# Reading a Binder Interface One Substitution at a Time: Tdi1 Domain-Containing Protein

The target was the bacterial T6SS immunity protein Tdi1 domain-containing protein, and the binder was an 88-residue minibinder.

Target sequence: GYCNGLFKLINPSDYQDVINSCYEKEDDKSFLPFMCTAFGDVFAYVKNPRLNNYVVYLNVRYGTYLILPANLRAIFNKVMVNQSFLKGWFDLENYPVIQEKLGTPDYDECFGYSLLLAMGGSEDIENIKIVKTIPYIDICTQTIGEFEVADKY

Starting binder: SRSFAELMGMSAFERAIREHYESMNLDPEELEQLYLDLQRHVAELEEEDARDSSGGGGERRKRRKRLKKLKQMLEVMREMLEELKKKQ

A model of the two together, with the target as the first chain:
């Protein structure tokens, strides 16, 4: 993983089915998940036959998305090492505290909410557990449905 | 335990709920606490929906759609609790 485990590369075929319905902007685009965060959020490459290709960041915790450039080097330099962006989108300030309390998740695990935020769950650390990532993303996306665009940073 | 025929008829949402909570390996007390917390949240949302009779149609439809899903989730979790108690 990268950034002390905050980001990890994933096998697209493992994640594609669980995120397929949460971002349906165009029927004929290609949608390829390639990276996730320690909180189960997903980055997916999108081929857009009518416009430029791009990356979508899917925040499964809140049901929101952000459009990013399709350049992997730019994503690394702009997102993964950008402290303001990390704090605002990836909960960087809380991550070390959560790791200290719960330990480090295995490759197929993430930090997830026991009671989802969409189910009325608290954002407090007491509601965060180490969970299996794929089942967690699945319940998040099935509960929320189609994601909405987030505010810019 | 559920039969193969029942599993073939289960909705994608019910499967997601079961897969997630089964993978967490919760004991019955832990799952029951989550169930009670969700039950309380649903009751709060129902009370809020009853008071907001003058709200906009779009926002009310979203709230009611969300409420319907959460009630489905409650039913699945209740079934899971019954299944766990039978294994004891």
């Amino acid at each position: 993983g990268y950034c002390n485990g905050l980001f990890k590369l994933i096998n697209p075929s493992d994640y594609q089915d669980v995120i397929n319905s949460c971002y349906e902007k165009e029927d004929d685009k290609s949608f390829l998940p390639f990276m996730c965060t320690a909180f189960g959020d997903v980055f997916a490459y999108v081929k857009n036959p009518r416009l430029n290709n791009y990356v979508v960041y899917l925040n499964v915790r809140y049901g929101t998305y952000l459009i990013l450039p399709a350049n992997l080097r730019a994503i690394f330099n702009k997102v993964m090492v950008n402290q303001s962006f990390l704090k605002g989108w990836f909960d960087l300030e809380n991550y070390p505290v959560i790791q200290e309390k719960l330990g480090t998740p295995d490759y197929d695990e993430c930090f997830g909410y026991s009671l989802l935020l969409a189910m009325g769950g608290s954002e407090d650390i007491e509601n965060i557990k180490i969970v299996k990532t794929i089942p967690y993303i699945d319940i998040c996306t099935q509960t929320i449905g189609e994601f909405e665009v987030a505010d810019k940073y | 335990s559920r039969s193969f025929a029942e599993l073939m008829g289960m909705s994608a949402f019910e499967r997601a709920i079961r897969e997630h909570y089964e993978s967490m390996n919760l004991d019955p007390e832990e799952l029951e606490q989550l169930y009670l917390d969700l039950q309380r949240h649903v009751a709060e949302l129902e009370e809020e929906d009853a008071r907001d009779s003058s709200g906009g149609g779009g926002e009310r439809r979203k709230r009611r759609k969300r409420l319907k899903k959460l009630k489905q989730m409650l039913e699945v979790m209740r079934e899971m609790l019954e299944e766990l108690k039978k294994k004891q």

Every structure and every change in binding described here was computed by a model scoring predicted interfaces; nothing was measured.

## 1. A12P

The first candidate replaced Ala12, near the start of the binder's helix 2. This small side chain made only light contact with the target's Gln142. Put simply, A12P was predicted to make the binder stick to the target more tightly, so it was carried forward.

Pro12 touched Gln142 just as lightly. Elsewhere, the binder's Met73 picked up contact with the target's Ile139. The contacts at position 12 don't explain the gain. Proline can stiffen the beginning of a helix, which may have helped, but that is only an inference.

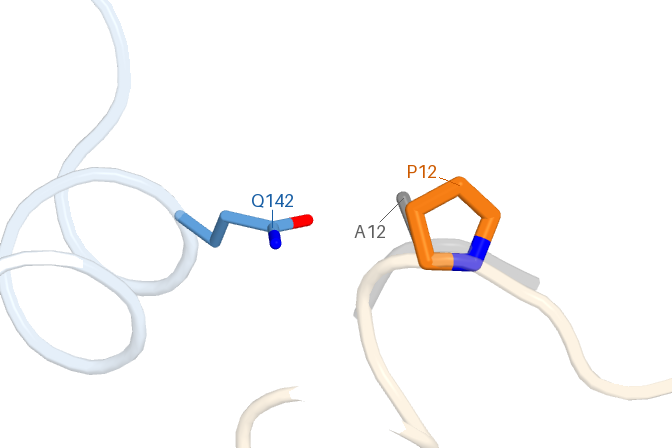
A12P, with the old side chain in gray, the new one in orange and the target's Gln142 in blue. Here and below, any dashes link polar atoms that lie close in one sampled model; a bond that most other predictions lack is treated as absent in the text.

## 2. M73W

Next came Met73 in helix 4, which lay against the target's Met119, Ile139 and Thr143. Should the binder carry M73W, the model said, its affinity for the target would fall a long way. The working design stayed as it was.

Trp73 kept Met119 and Ile139 and reached Leu116, but it lost Thr143. Contacts in helix 2 shifted too, with binder Phe13 trading Thr143 for Ile139. The likely reason is size: a flexible methionine fitted here, and the bulky, rigid tryptophan probably did not.

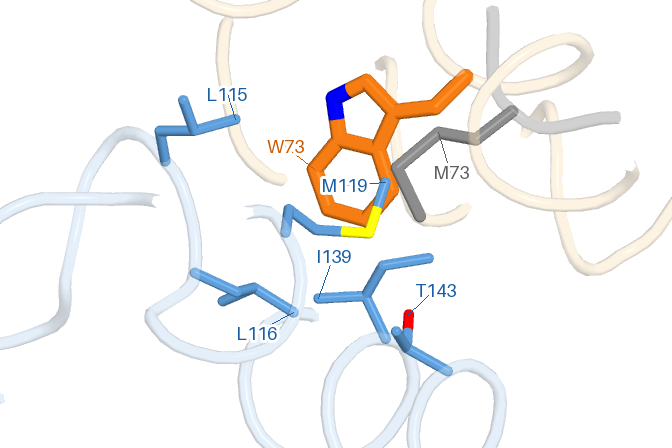
M73W beside the target's Leu115, Leu116, Met119, Ile139 and Thr143.

## 3. L38M/M77S

This candidate changed two residues. Leu38 in helix 3 rested against the target's Met119, while Met77 in helix 4 only grazed that same methionine. Relative to the working design, L38M/M77S was predicted to make the interaction much weaker, and it was set aside.

Met38 moved to the target's Leu115 and gave up Met119, and Ser77 had no steady contact at all. Binder Ile17 also lost its hold on Ile139. Less greasy contact around Met119 is a plausible cause, but the two substitutions can't be separated.

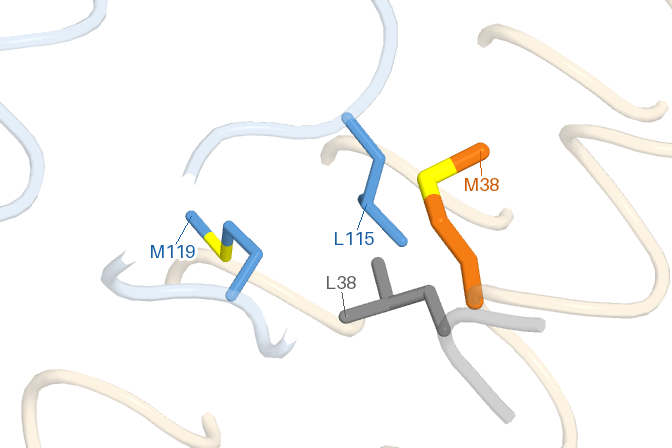
L38M beside the target's Leu115 and Met119.

## 4. L34I/H41Q

Both substitutions fell in helix 3. Leu34 lay against the target's Ser114 and Leu115, and His41 covered Met119 and Gly120. The candidate with L34I/H41Q was predicted to be a comparable hit to the working design, which therefore stayed in place.

Ile34 kept Ser114 but not Leu115, and Gln41 kept Gly120 but not Met119. Meanwhile, the binder's Leu38 gained Leu115 and Ala16 gained Ile139. Those new contacts may have made up for the lost ones.

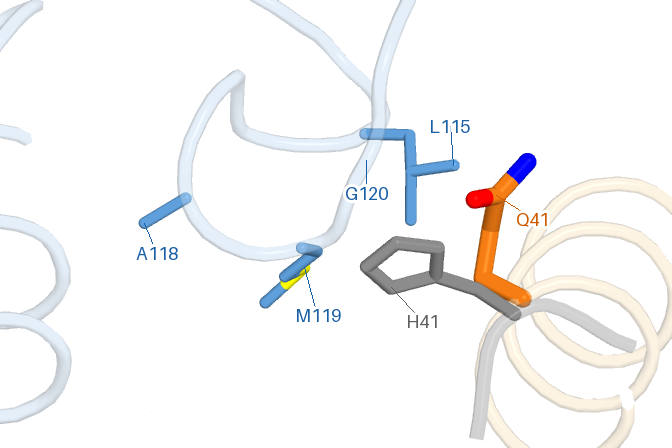
H41Q beside the target's Leu115, Ala118, Met119 and Gly120.

## 5. E19R/H20F

Here two neighbors in helix 2 changed together. Glu19 sat close to the target's Asp138, negative facing negative. His20 nestled among the target's Val131, Pro135, Tyr136 and Ile139. Put simply, E19R/H20F was predicted to make the binder hold the target more tightly, and both substitutions joined the working design.

Arg19 formed a salt bridge with Asp138 and lay against Pro135. Phe20 kept all four of histidine's contacts. Swapping a repulsion for an attraction, and a polar ring for a greasy one, both make chemical sense, though the pair can't be credited separately.

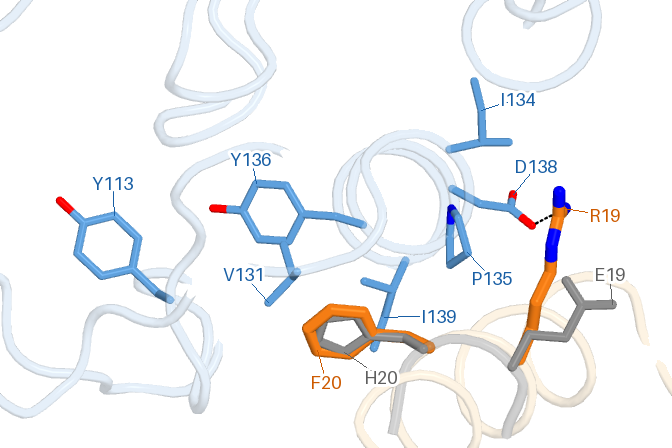
E19R and H20F beside the target's Tyr113, Val131, Ile134, Pro135, Tyr136, Asp138 and Ile139.

## 6. F20D

The new Phe20 was then tested alone, while it filled the pocket lined by the target's Val131, Pro135, Tyr136 and Ile139. Should the binder carry F20D, its affinity was predicted to collapse, so Phe20 stayed.

The model could not settle on a placement for this candidate, so there are no new contacts to read. The likely reason is simple: a short, negatively charged side chain is poorly suited to a largely greasy pocket.

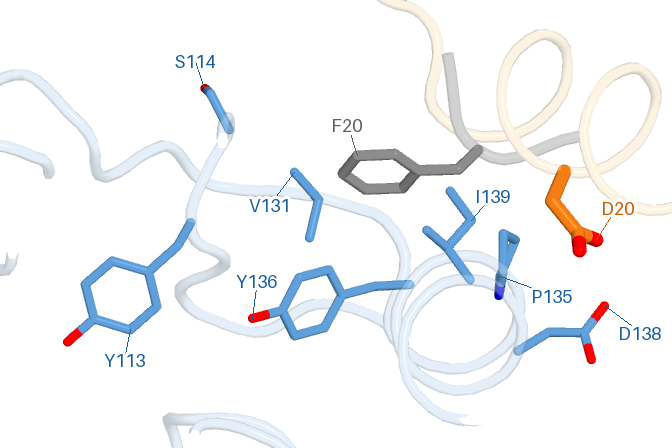
F20D beside the target's Tyr113, Ser114, Val131, Pro135, Tyr136, Asp138 and Ile139.

## 7. P12A/K62E

This candidate put alanine back at position 12, where Pro12 touched Gln142 lightly. It also reversed the charge of Lys62 in helix 4, which formed a salt bridge with the target's Glu148. Relative to the working design, P12A/K62E was predicted to make the interaction neither stronger nor weaker, and it was not adopted.

Ala12 made the same light contact, and Glu62 made no steady one. Losing the salt bridge carried no visible net cost, which suggests that it contributed little, although one substitution could have masked the other.

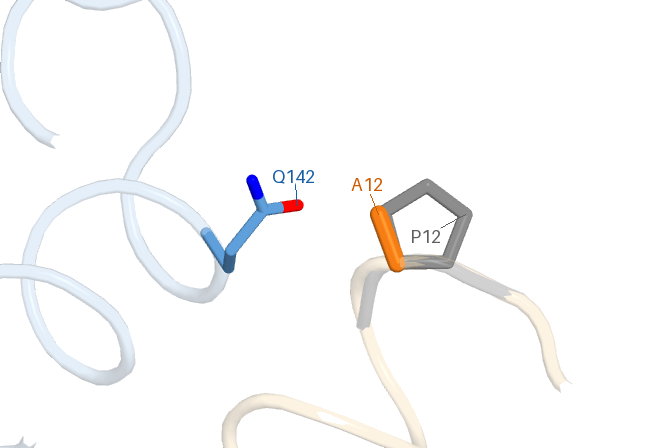
P12A beside the target's Gln142.

## 8. P12Y/F20V

Pro12, still in light contact with Gln142, became tyrosine, and Phe20 in its pocket became valine. The candidate with P12Y/F20V was predicted to be a far weaker hit than the working design, which remained unchanged.

Tyr12 brushed the target's Asp138 and Gln142. Val20 still reached Val131, Pro135, Tyr136 and Ile139, but binder Arg19 lost its salt bridge with Asp138. Valine is greasy yet much smaller than phenylalanine, so it may have filled the pocket poorly. Tyr12 could share the blame.

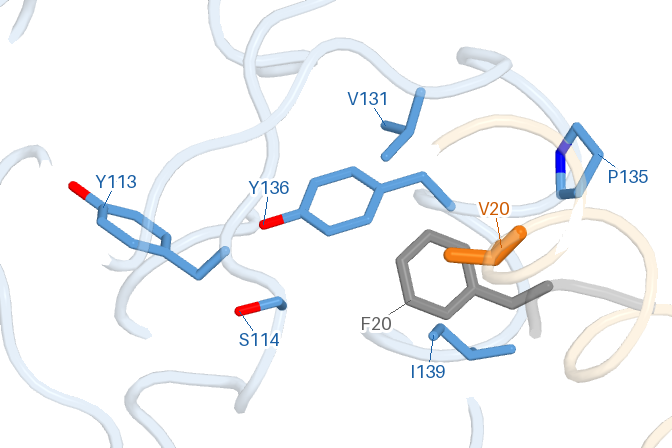
F20V beside the target's Tyr113, Ser114, Val131, Pro135, Tyr136 and Ile139.

## 9. L38S

Position 38 returned, this time alone, with Leu38 still resting on the target's Met119. Put simply, L38S was predicted to make the binder stick far less tightly, and leucine was kept.

Ser38 only skimmed Leu115 and lost Met119. The binder's Leu34 let go of Leu115, and the salt bridge from Arg19 to Asp138 disappeared. A small, polar serine offers little to a greasy methionine, which probably explains much of the drop.

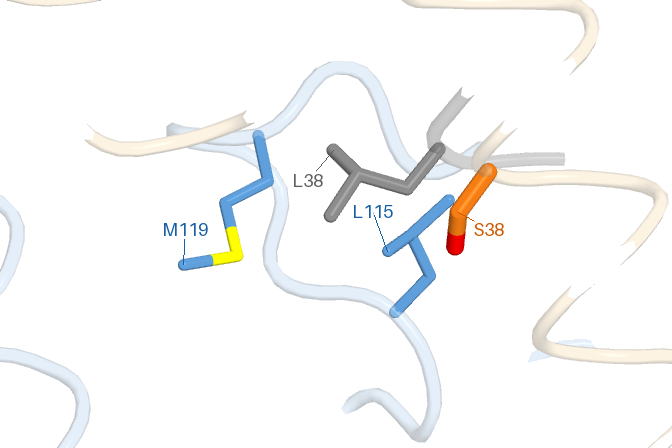
L38S beside the target's Leu115 and Met119.

## 10. L38H/L70Q

Two leucines that both lay against the target's Met119 were replaced here: Leu38 in helix 3 and Leu70 in helix 4. Should the binder carry L38H/L70Q, its affinity was predicted to hold steady, so the working design did not change.

His38 stayed on Met119, while the side chain of Gln70 hydrogen-bonded to the backbone of the target's Ala118. Lys62 lost its salt bridge with Glu148. Holding on to Met119 may be what set His38 apart from the methionine and serine tried there.

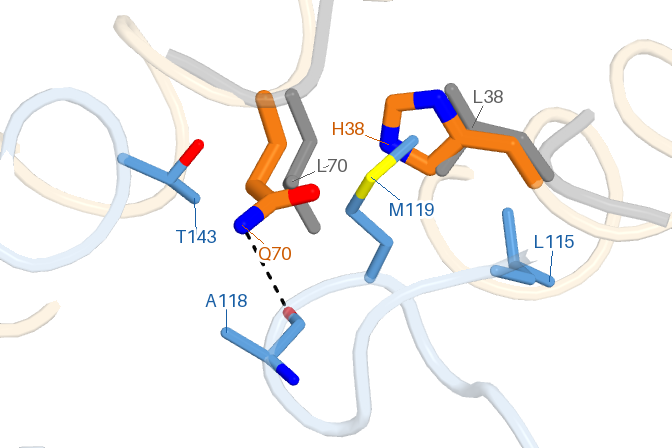
L38H and L70Q beside the target's Leu115, Ala118, Met119 and Thr143.

## 11. K69A

Lys69, in helix 4, used its side chain to hydrogen-bond to the backbone of the target's Gln142. Relative to the working design, K69A was predicted to make the interaction weaker, and the lysine was retained.

Ala69 had no steady contact with the target. Since this was the only substitution, the lost hydrogen bond is the natural explanation: alanine's side chain cannot form one.

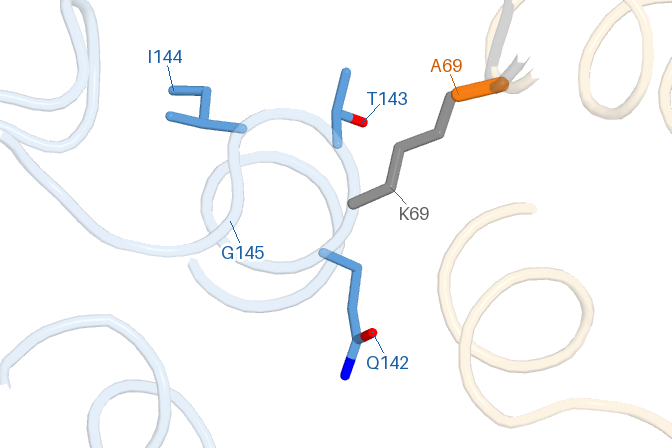
K69A beside the target's Gln142, Thr143, Ile144 and Gly145.

## 12. F20L

Phe20 was tested alone once more, this time against another greasy side chain. The candidate with F20L was predicted to be a far weaker hit than the working design, and phenylalanine stayed.

Leu20 kept Val131, Tyr136 and Ile139 but lost Pro135. Nearby, Arg19 gave up its salt bridge with Asp138, and Ala16 its contact with Gln142. Greasiness alone was evidently not enough; the flat aromatic ring seems to matter here.

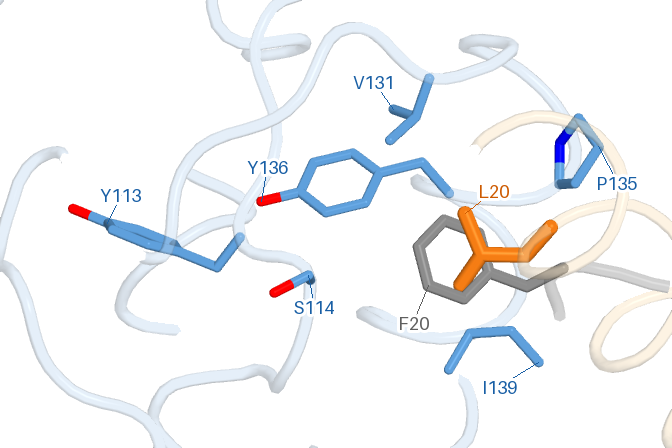
F20L beside the target's Tyr113, Ser114, Val131, Pro135, Tyr136 and Ile139.

## 13. P12Q/F20E/M77R

Three residues changed together: Pro12 and Met77, each in only light contact with the target, and Phe20 in its pocket. Put simply, P12Q/F20E/M77R was predicted to make the binder stick far less tightly, and none of the three was kept.

Again the model found no placement it trusted, so no contacts can be compared. A negative charge at position 20 is the likeliest culprit, given how F20D fared alone, but this candidate doesn't isolate it.

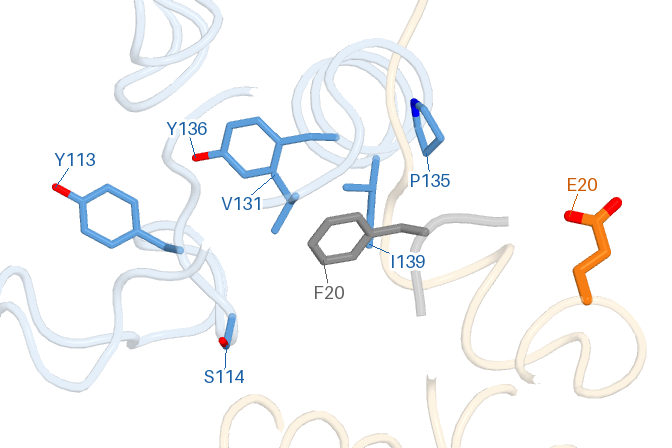
F20E, laid onto the earlier design's pose, beside the target's Tyr113, Ser114, Val131, Pro135, Tyr136 and Ile139.

## 14. F13L/R19V/R66M

Phe13 lay against the target's Gln142 and Thr143. Arg19 touched Pro135 and formed a salt bridge with Asp138. Arg66, in helix 4, lightly brushed Ala118, Thr143 and Ile144. Should the binder carry F13L/R19V/R66M, its affinity was predicted to rise, so all three entered the working design.

Leu13 kept Gln142, Val19 kept Pro135, and Met66 settled against Thr143. Binder Arg15 took over the salt bridge with Asp138, which may be why losing Arg19 was tolerated. No single substitution can claim the gain.

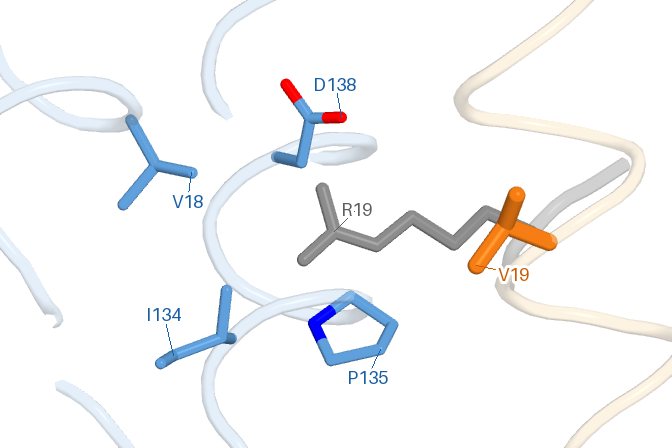
R19V beside the target's Val18, Ile134, Pro135 and Asp138.

## 15. L13Y/H41R

The last candidate changed Leu13, which touched Gln142, and His41, which covered Met119 and Gly120. Relative to the working design, L13Y/H41R was predicted to make the interaction weaker, and it was dropped.

Tyr13 actually gained contacts, including hydrogen bonds to Gln142 and Thr143, and Arg41 kept both of histidine's. But Arg15 lost its salt bridge with Asp138, and Ala16 lost Asp138 and Ile139. The new contacts probably cost more nearby than they returned.

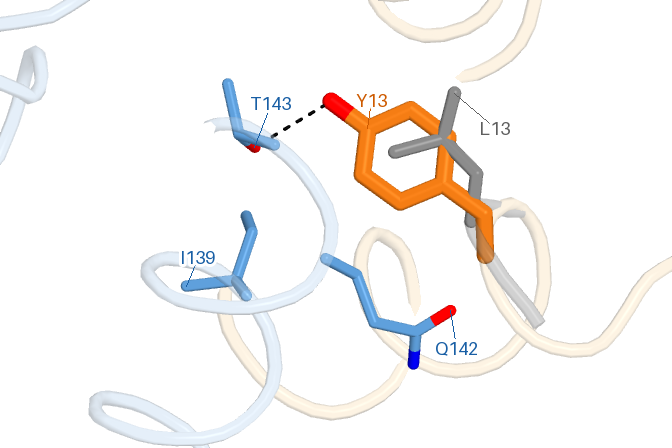
L13Y beside the target's Ile139, Gln142 and Thr143.

## What this target wants from a binder

The best design was therefore the one from the fourteenth trial, predicted to bind far more strongly than the start. It carries A12P, F13L, E19V, H20F and R66M.

Final binder: SRSFAELMGMSPLERAIRVFYESMNLDPEELEQLYLDLQRHVAELEEEDARDSSGGGGERRKRRKMLKKLKQMLEVMREMLEELKKKQ

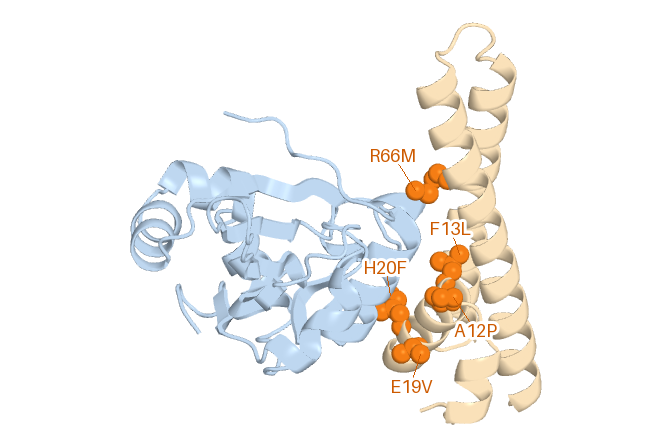
The whole final complex, with the target in pale blue, the binder in pale orange and the side chains that differ from the start as orange spheres.

The predictions favor a phenylalanine at position 20, set among the target's Val131, Pro135, Tyr136 and Ile139. Acids there did badly, and so did smaller greasy residues, though valine was tried only alongside another change.

Around the target's Met119, they favor a side chain at position 38 that keeps contact: leucine, or possibly histidine. They also favor methionine over tryptophan at position 73, and a lysine at position 69 to hydrogen-bond to the target's backbone.

Near Asp138, a positive charge on the binder looks useful, from position 15 or 19, and a negative one is best avoided. The salt bridge from Lys62 to Glu148 seems less important. Positions 12, 13, 41, 66 and 77 remain less certain, because most of their changes came in company.